Q: What surface of the target does the binder cover?

A: The target is a carboxypeptidase regulatory-like domain-containing protein from Pirellulales. The binder, an antibody Fv, lies across several strands and neighbouring loops, where aromatic and aliphatic side chains mix with polar groups. All structures and binding effects here are computed, not measured, and may be mistaken.

Q: The target sequence is: MNLECCKTRSVSGPIRRHGVGLLGTALLSVSLVGCAEAKPERTPVFPAKGIITFKGEPISGALVALHPKAPIAGTPNPRANVEKDGAFKVSTYVTADGAPEGDYTVTVLWYKPIKNGPDIVSGPNVIPAKYANPNTSDLVVSIKPGENDLPAIAL

The starting design is: VH: QVQLRESGPGLVKPSQTLSLTCTVSGDFSITSGHSWNWIRQRPGRGLEWIGYIHSSGSTNYNPSLRSRIAISLETAKNQLSLRLSSVSAADTAIYYCARPFGYGGDDPLLRSFDFWGQGTLVTVSS VL: DIQMTQSPSSLSASVGDRVTITCRASHNVGDDLNWYQQKPGKAPKLLIYATFMRHSGVPSRFSGSGSRTDFTLTISSLQPEDFAAYYCQQSYSYPYTFGQGTRLEIK

The predicted pose of the binder on its target:
Amino acid sequence: MNLECCKTRSVSGPIRRHGVGLLGTALLSVSLVGCAEAKPERTPVFPAKGIITFKGEPISGALVALHPKAPIAGTPNPRANVEKDGAFKVSTYVTADGAPEGDYTVTVLWYKPIKNGPDIVSGPNVIPAKYANPNTSDLVVSIKPGENDLPAIAL
Amino acid sequence: QVQLRESGPGLVKPSQTLSLTCTVSGDFSITSGHSWNWIRQRPGRGLEWIGYIHSSGSTNYNPSLRSRIAISLETAKNQLSLRLSSVSAADTAIYYCARPFGYGGDDPLLRSFDFWGQGTLVTVSS
Amino acid sequence: DIQMTQSPSSLSASVGDRVTITCRASHNVGDDLNWYQQKPGKAPKLLIYATFMRHSGVPSRFSGSGSRTDFTLTISSLQPEDFAAYYCQQSYSYPYTFGQGTRLEIK
């Protein structure tokens, strides 16, 4: 996919449009000679990392998901896998790129891996169910421009 | 030990009804809030999602099969079932039951299938 | 229905190679793209969900990338146990649909 056309903005006027997805702006109404279709721009993201524990222990392999209180159409929800030391780095579009600015409800799921003969499969979720649902979770974080070292989450 | 295990007849005649059962065992409960899915793998056609039943009893079926499918729960036995009516040779497949990654909800991250049964081959032979 | 088209249909490679498999959706599926590995006689096994999230126990040599309609599974250094079939699957809308598969074979 060629993003070069969106950068040039060479023509003003109402000639072209299309392929507009998530982040249409007034700039998409600017006519761009040679652009058959503008790609939707990604919402800016800011690095975010944190640490999570459950009953004092790191929860390696857990899923942390960030549910925006003010959703942005077409922007994926930020998410992270928890590493073996309990650390996580938030990803939205690519690994460890962070999250858009805003306030989020946090959900946590840990389907603790278990052995099933030679295979590893997901065990039951051992995190209290209220943290699995964004409508019941009371975990919150805020993302600001710049680096975000999130408050530790201790469940 | 957690298992999903499919069972049913290996051979079914055309025009009959195919009936399969999936037993959930170990520490898992059919009432856990998951959607419980049937997926089949036909020779040369790959994997096809058949449908699900949620722990609440609500169902969702692949439109291509909807008129021939019934999926149900038997909570006392920790089982779900699939009935597929009016079968033909095109219904010959390995049938799997599967569970999505997390508990049900609208979160798209929770819709991938992380736990599958071993599958059971059903042959429809005229 | 959203059609999922994988490329290539089969691929021969050696242990240690970097392998790339692509998946194209007929419609925008956002990031709701999952990858499965299937060995002969076994059920599919979840590798990657939500485009790039590795499922528990999946080695770090497996990675996913992409968005909307174009997605890639990469194995950075192929191991003997990685010879299998690989399937992409969209979970964006019902009915969920799978790619036709990619068979990865030892050279």
């Amino acid at each position: 996919m060629n993003l070069e056309c969106c950068k040039t903005r060479s023509v003003s006027g109402p000639i072209r449009r299309h392929g507009v997805g998530l982040l249409g702006t007034a700039l998409l109404s600017v006519s761009l000679v040679g652009c058959a279709e503008a790609k939707p721009e990604r919402t800016p993201v800011f690095p975010a990392k944190g640490i999570i524990t459950f009953k004092g222990e790191p929860i390696s392999g857990a899923l942390v998901a960030l549910h925006p209180k003010a959703p942005i159409a077409g922007t994926p929800n930020p998410r992270a896998n928890v590493e073996k030391d309990g650390a996580f780095k938030v990803s939205t579009y690519v690994t460890a790129d962070g999250a858009p600015e805003g306030d989020y409800t946090v959900t946590v799921l840990w389907y603790k891996p278990i052995k099933n003969g030679p295979d590893i499969v997901s065990g039951p979720n051992v995190i209290p169910a209220k943290y699995a649902n964004p409508n019941t979770s009371d975990l919150v974080v805020s993302i600001k421009p710049g680096e975000n070292d999130l408050p530790a989450i201790a469940l | 030990q957690v298992q999903l295990r499919e069972s049913g007849p290996g051979l079914v005649k055309p025009s009959q009804t195919l009936s399969l059962t999936c037993t959930v065992s170990g520490d898992f409960s059919i009432t856990s809030g998951h959607s419980w899915n049937w997926i089949r793998q036909r020779p040369g056609r790959g994997l096809e999602w058949i449908g699900y039943i949620h722990s609440s009893g609500s169902t969702n079926y692949n439109p291509s099969l909807r008129s021939r499918i019934a999926i149900s729960l038997e909570t006392a036995k920790n089982q779900l079932s699939l009935r597929l009516s009016s079968v033909s040779a095109a219904d010959t497949a390995i049938y799997y039951c599967a569970r999505p990654f997390g508990y049900g909800g609208d979160d798209p991250l929770l819709r991938s299938f992380d736990f599958w049964g071993q599958g059971t081959l059903v042959t429809v032979s005229s | 229905d959203i059609q999922m088209t994988q490329s290539p249909s089969s691929l021969s490679a050696s242990v240690g190679d970097r392998v790339t498999i692509t998946c194209r959706a007929s419609h925008n599926v956002g990031d709701d793209l999952n990858w499965y590995q299937q060995k002969p006689g076994k059920a599919p096994k979840l590798l990657i969900y939500a485009t790039f999230m590795r499922h528990s126990g999946v080695p770090s040599r497996f990675s996913g990338s992409g968005s909307r309609t174009d997605f890639t599974l990469t194995i950075s250094s192929l191991q003997p146990e990685d010879f299998a079939a690989y399937y992409c699957q969209q979970s964006y809308s019902y009915p969920y649909t799978f790619g036709q598969g990619t068979r990865l074979e030892i050279k």

How are residues named?

A: Numbering is sequential along each chain. Binder residues are marked heavy or light, and all others belong to the target. Each variant is compared with the parent, the best design so far.

Q: Heavy F115 rests on target V121, heavy G102 grazes Y111, and heavy D27 has no steady contact. Would heavy D27->Y, G102->S and F115->S strengthen the grip?

A: No, the predicted grip weakens, and no reliable pose emerges. Serine may cover V121 poorly, but the three effects cannot be separated.

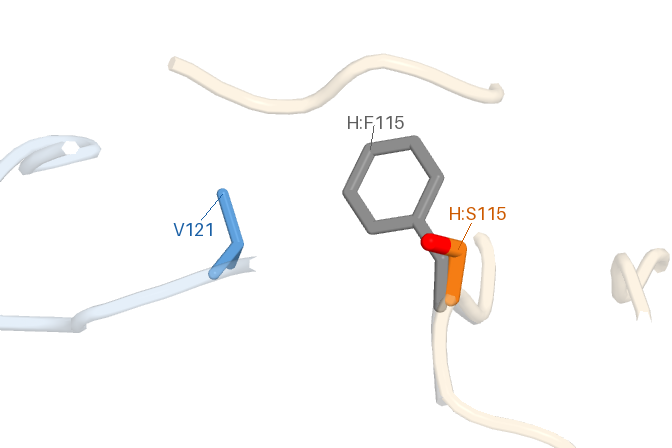
Heavy F115->S overlaid on the parent's pose near target V121, with the old side chain gray, the new orange and the target blue. Only one of the repeated predictions is pictured each time, with dashes for its possible hydrogen bonds; some don't hold up in repeat predictions, and the text doesn't count them.

Q: Does heavy G102->P alone, in CDR-H3 at the edge of target Y111, improve binding?

A: No, predicted binding is worse, again with an uncertain pose. Proline restricts the backbone, which this parent's loop may not accommodate.

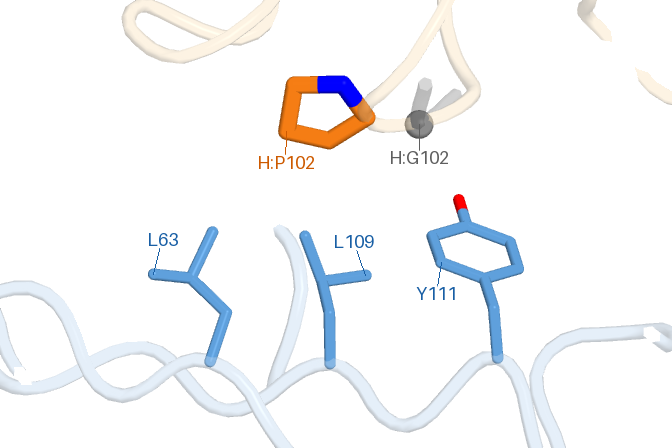
Heavy G102->P overlaid on the parent's pose near target L63, L109 and Y111.

Q: Heavy F101 contacts target Y111, and light F52 lies against R79, S91, T92 and Y93. Do heavy F101->M and light F52->L leave binding unchanged?

A: No, predicted binding rises greatly, and this becomes the parent. Heavy M101 meets S122, light L52 trades T92 for V94, and light M53 gains N81. Flexible aliphatic side chains may fit better than rings, though neither substitution is isolated.

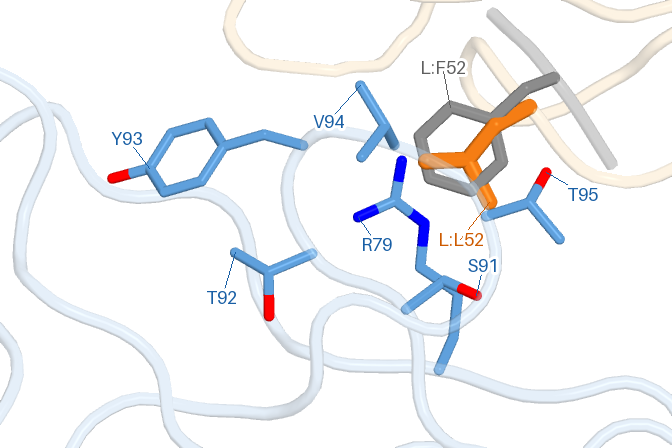
Light F52->L beside target R79 and S91 through T95.

Q: Heavy F115 covers target V121, and light R54 makes a backbone hydrogen bond with N81. Would heavy F115->V and light R54->I tighten the grip?

A: No, the modelled grip loosens. Valine still reaches V121, but isoleucine only brushes N81, and heavy L109 leaves R79. The lost bond or the smaller cover over V121 could be responsible.

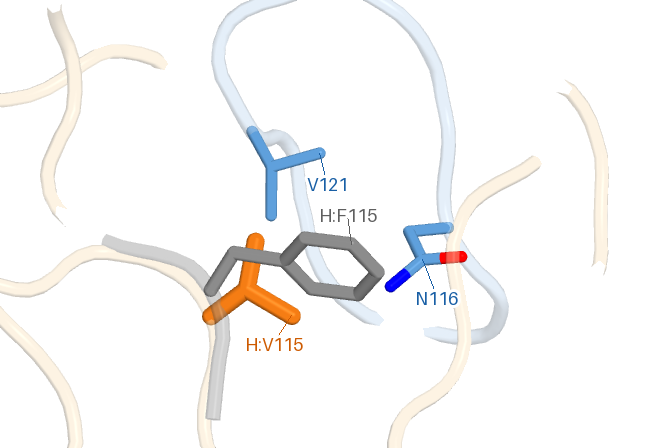
Heavy F115->V beside target N116 and V121.

Q: Heavy R99 hydrogen-bonds to the target's S122 backbone, and heavy L110 sits against L63, L109 and Y111. Do heavy R99->L and L110->M improve binding?

A: No, predicted binding is far worse, with no dependable pose. Leucine's side chain cannot donate that bond, and methionine may fit the hydrophobic patch differently.

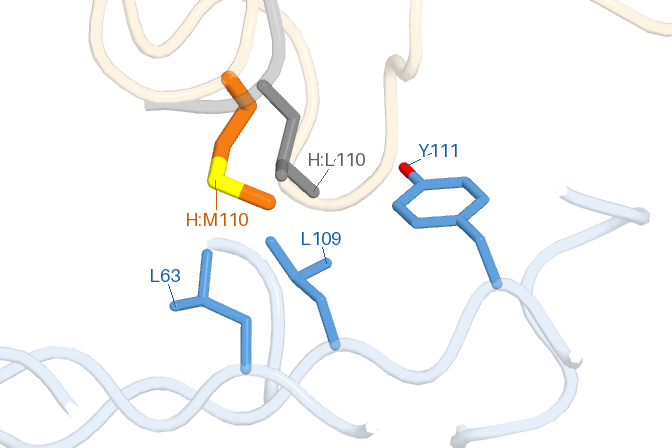
Heavy L110->M overlaid on the parent's pose near target L63, L109 and Y111.

Q: Heavy H34 has no steady contact, heavy G102 skims target Y111, and light S56 touches P113 and I120. Do heavy H34->F, heavy G102->P and light S56->Y leave binding unchanged?

A: No, predicted binding goes up, giving a new parent with a shifted pose. Light Y56 hydrogen-bonds to the Y111 backbone and lies against Y111, P113 and I120. Heavy P102 contacts Y111 and S122 and makes a backbone hydrogen bond with Y111, while heavy F34 stays out of contact. Heavy V2 also pairs its backbone with K115. Since proline hurt earlier, its effect probably depends on the accompanying substitutions.

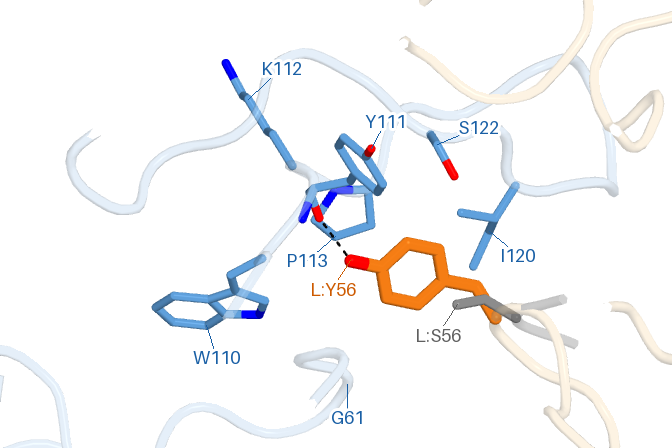
Light S56->Y beside target Y111, P113 and I120.

Q: Heavy D114 touches target V121 and hydrogen-bonds to both side chain and backbone of S122, while light Y49 contacts L63. Would heavy D114->E and light Y49->I strengthen the grip?

A: No, the predicted grip is much weaker. Glutamate keeps the S122 bonds, but isoleucine loses L63, and the shifted pose parts heavy V2 from I114 and K115. A longer acid may displace the binder, or the missing ring may matter.

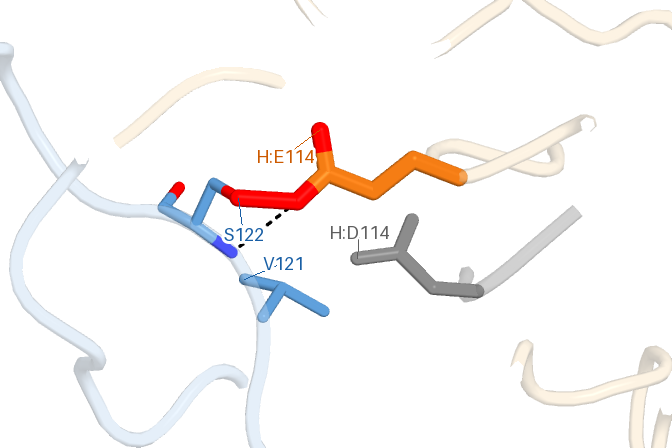
Heavy D114->E beside target V121 and S122.

Q: Light Y56 engages target Y111, P113 and I120, whereas heavy P108 and light Y96 lack steady contacts. Do heavy P108->T, light Y56->N and light Y96->F improve binding?

A: No, computed binding worsens and the pose moves. Asparagine keeps only I120, and the other two still make no steady contact. Losing tyrosine's reach and broad ring is a plausible cause.

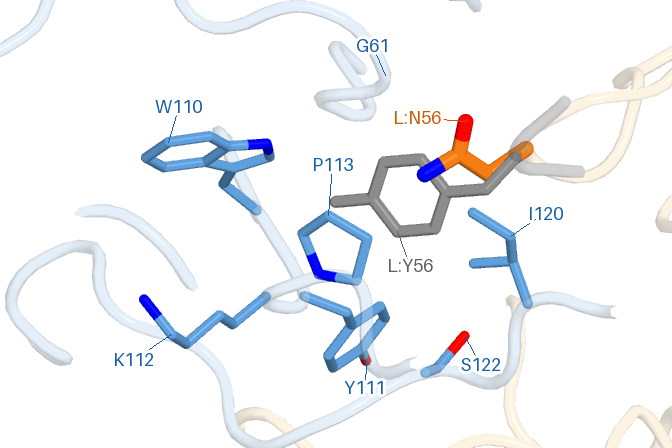
Light Y56->N beside target Y111, P113 and I120.

Q: Does light R54->H, at the backbone hydrogen bond with target N81, leave binding unchanged?

A: No, predicted binding increases, and this variant becomes the parent. Histidine keeps the same bond, so the contacts do not explain the gain.

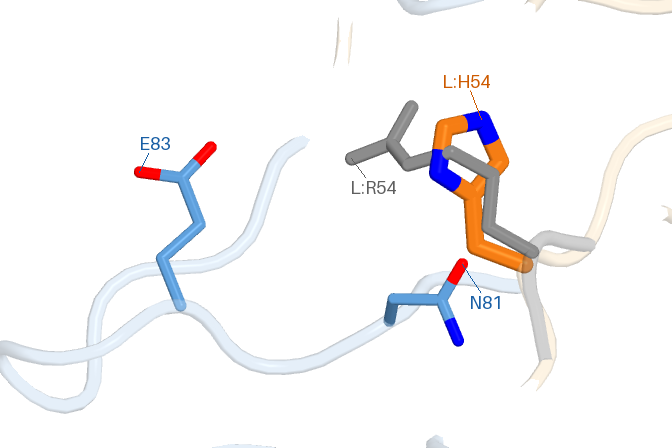
Light R54->H beside target N81 and E83.

Q: Heavy D107 just brushes target R17. Would heavy D107->E strengthen the grip?

A: No, predicted binding stays roughly where it was, so the parent stands. The pose shifts and glutamate finds no steady partner, suggesting that this contact matters little.

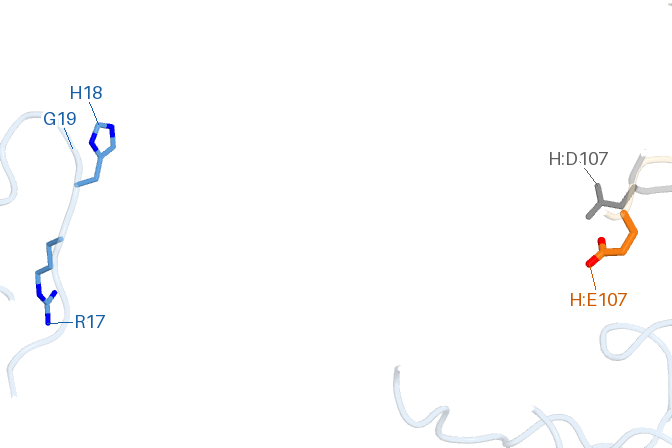
Heavy D107->E near target R17, H18 and G19.

Q: Heavy G104 grazes target L109 and Y111, and light Y92 has no steady contact. Do heavy G104->A and light Y92->W improve binding?

A: No, the prediction is roughly neutral, and neither is kept. In a shifted pose, alanine rests on L109 and tryptophan skims I15 and R16, perhaps burying too little to help.

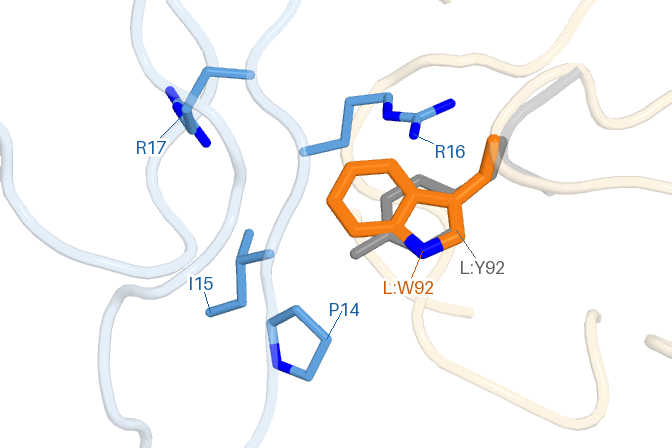
Light Y92->W near target P14 through R17.

Q: Heavy P102 and light Y56 both hydrogen-bond with target Y111, which heavy Y103 only brushes. Do heavy P102->G, heavy Y103->G and light Y56->S leave binding unchanged?

A: No, predicted binding goes down. The pose shifts and both bonds to Y111 disappear, although heavy G102 bonds with S122 and light S56 retains P113 and I120. Heavy G103 has no steady contact. The smaller residues probably enclose Y111 less well.

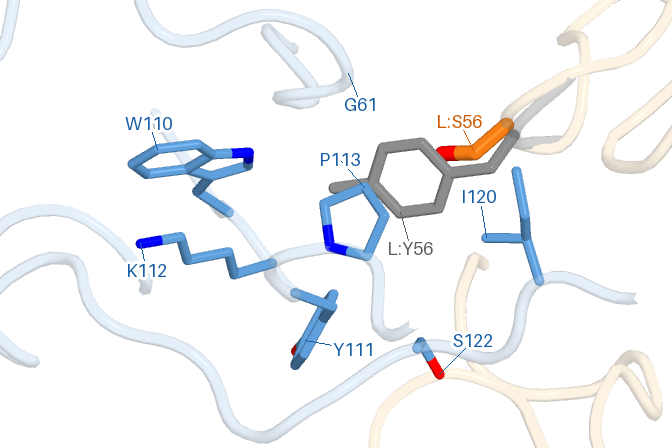
Light Y56->S beside target Y111, P113 and I120.

Q: Heavy P102 contacts target Y111 and S122, heavy L109 grazes R17, and light D31 forms a salt bridge with R79. Would heavy P102->L, heavy L109->A and light D31->L strengthen the grip?

A: No, the modelled grip weakens. Heavy L102 scarcely reaches Y111, and heavy A109 loses R17. Light L31 touches P76 and R79 but cannot pair with a charge. The lost salt bridge and the looser hold on Y111 are both plausible causes.

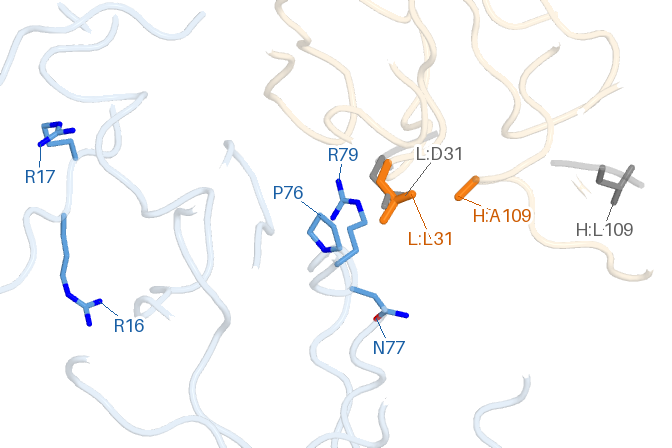
Light D31->L and heavy L109->A near target R17, P76 and R79.

Q: Light Y92, in CDR-L3, has no steady target contact. Does light Y92->K improve binding?

A: No, it is predicted to be about neutral and is not kept. Lysine finds no partner either, so the position seems to lie outside the working interface.

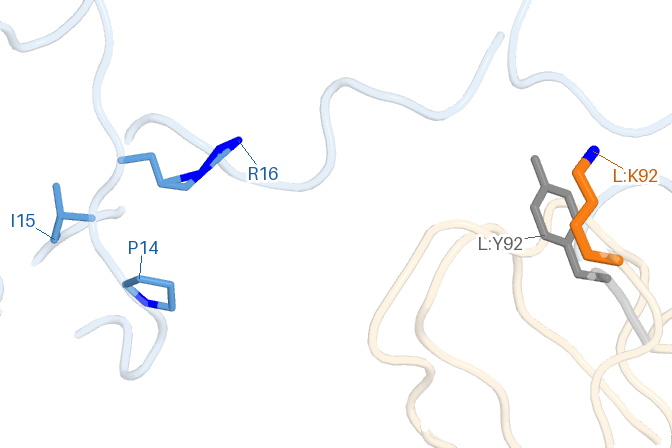
Light Y92->K near target P14, I15 and R16.

Q: Heavy Y103 skims target Y111, heavy L109 skims R17, and light Y92 makes no steady contact. Do heavy Y103->L, heavy L109->F and light Y92->F leave binding unchanged?

A: Yes, it is essentially unchanged in the prediction, and the parent stays. Leucine still brushes Y111 and neither phenylalanine engages the target, consistent with peripheral positions.

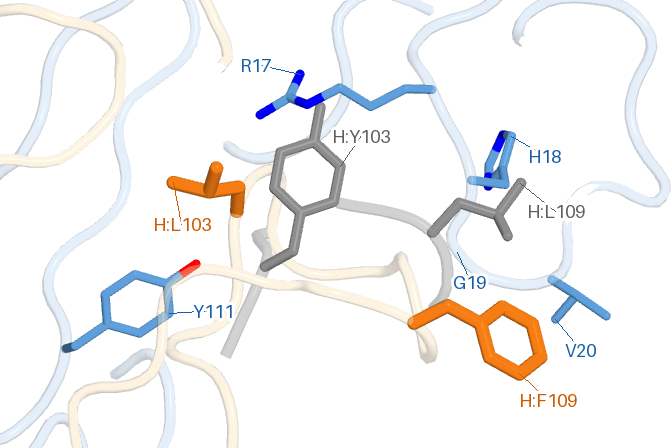
Heavy Y103->L and L109->F near target R17 and Y111, with the parent overlaid on the new pose.

Q: Light H55 hydrogen-bonds to the target's I120 backbone, while light D32 has no steady contact. Would light D32->T and H55->Y strengthen the grip?

A: No, the predicted grip weakens sharply. Threonine stays out of contact, and tyrosine bonds to the S122 backbone instead. The pose shifts, separating heavy V2 from I114 and K115, and heavy D114 from V121. The longer side chain may push the binder out of register, though threonine could contribute.

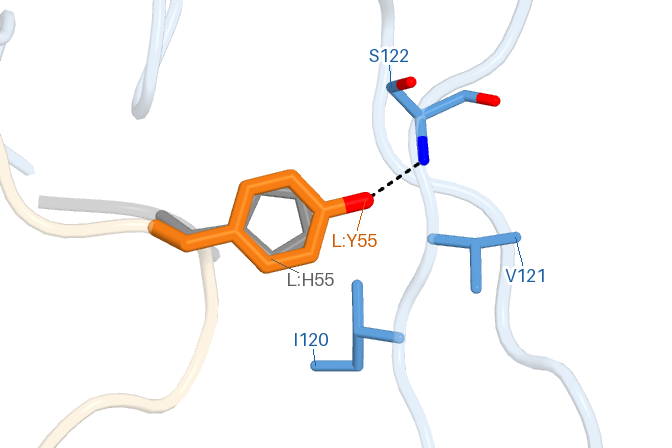
Light H55->Y beside target I120, V121 and S122.

Q: Heavy D114 touches target V121 and hydrogen-bonds to S122. Does heavy D114->Y improve binding?

A: No, predicted binding is far worse. Tyrosine keeps V121 but loses the S122 bonds, and the shifted pose pulls heavy V2 and F28 off I114. Glutamate kept those bonds in another poor variant, so aspartate's short length may matter alongside its hydrogen bonding.

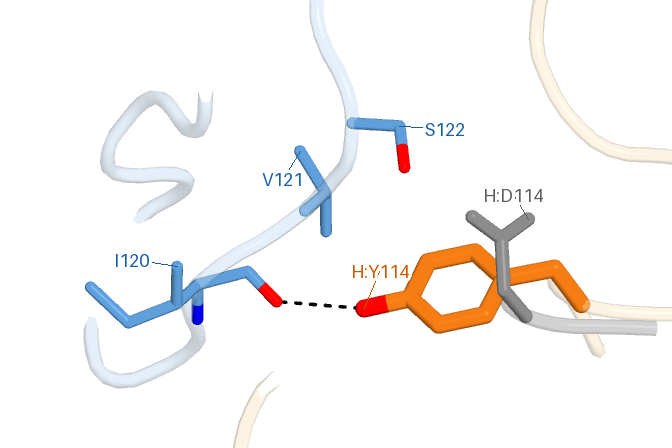
Heavy D114->Y beside target I120, V121 and S122.

Q: Which design comes out best?

A: The one carrying heavy H34->F, F101->M and G102->P with light F52->L, R54->H and S56->Y. It is predicted to bind far better than the start, with a confidently modelled interface.

Its sequence is: VH: QVQLRESGPGLVKPSQTLSLTCTVSGDFSITSGFSWNWIRQRPGRGLEWIGYIHSSGSTNYNPSLRSRIAISLETAKNQLSLRLSSVSAADTAIYYCARPMPYGGDDPLLRSFDFWGQGTLVTVSS VL: DIQMTQSPSSLSASVGDRVTITCRASHNVGDDLNWYQQKPGKAPKLLIYATLMHHYGVPSRFSGSGSRTDFTLTISSLQPEDFAAYYCQQSYSYPYTFGQGTRLEIK

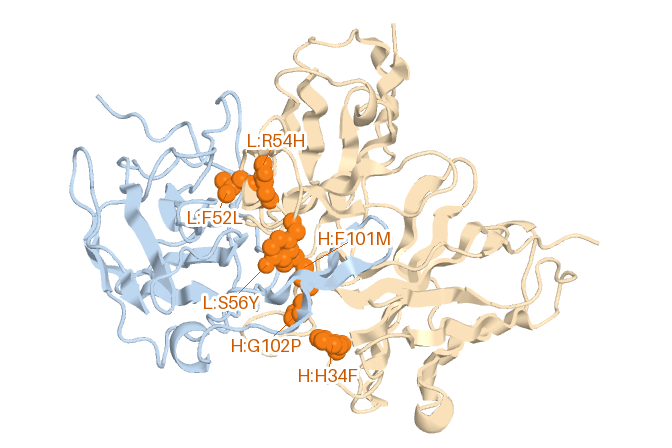
The final complex, with the target pale blue, the binder pale orange and the substituted side chains as orange spheres.

Q: What does this target want from a binder?

A: The predictions favor enclosing target Y111 with heavy M101, heavy P102 and light Y56, although the proline appears only in a favorable combination and hurts when added alone to the start. Along target I120 to S122, they favor a short acid at heavy 114, arginine at heavy 99, an aromatic ring at heavy 115 and histidine at light 55. Around target R79, N81 and Y93, they favor an acid at light 31, leucine at light 52 and histidine at light 54, with light Y49 covering L63. Many of these preferences are inferred from grouped substitutions.

They disfavor lengthening heavy 114 or light 55, shrinking light 56 or heavy 115, and removing the polar partners of target R79 and S122. Substitutions at heavy 107 and light 92 make little predicted difference.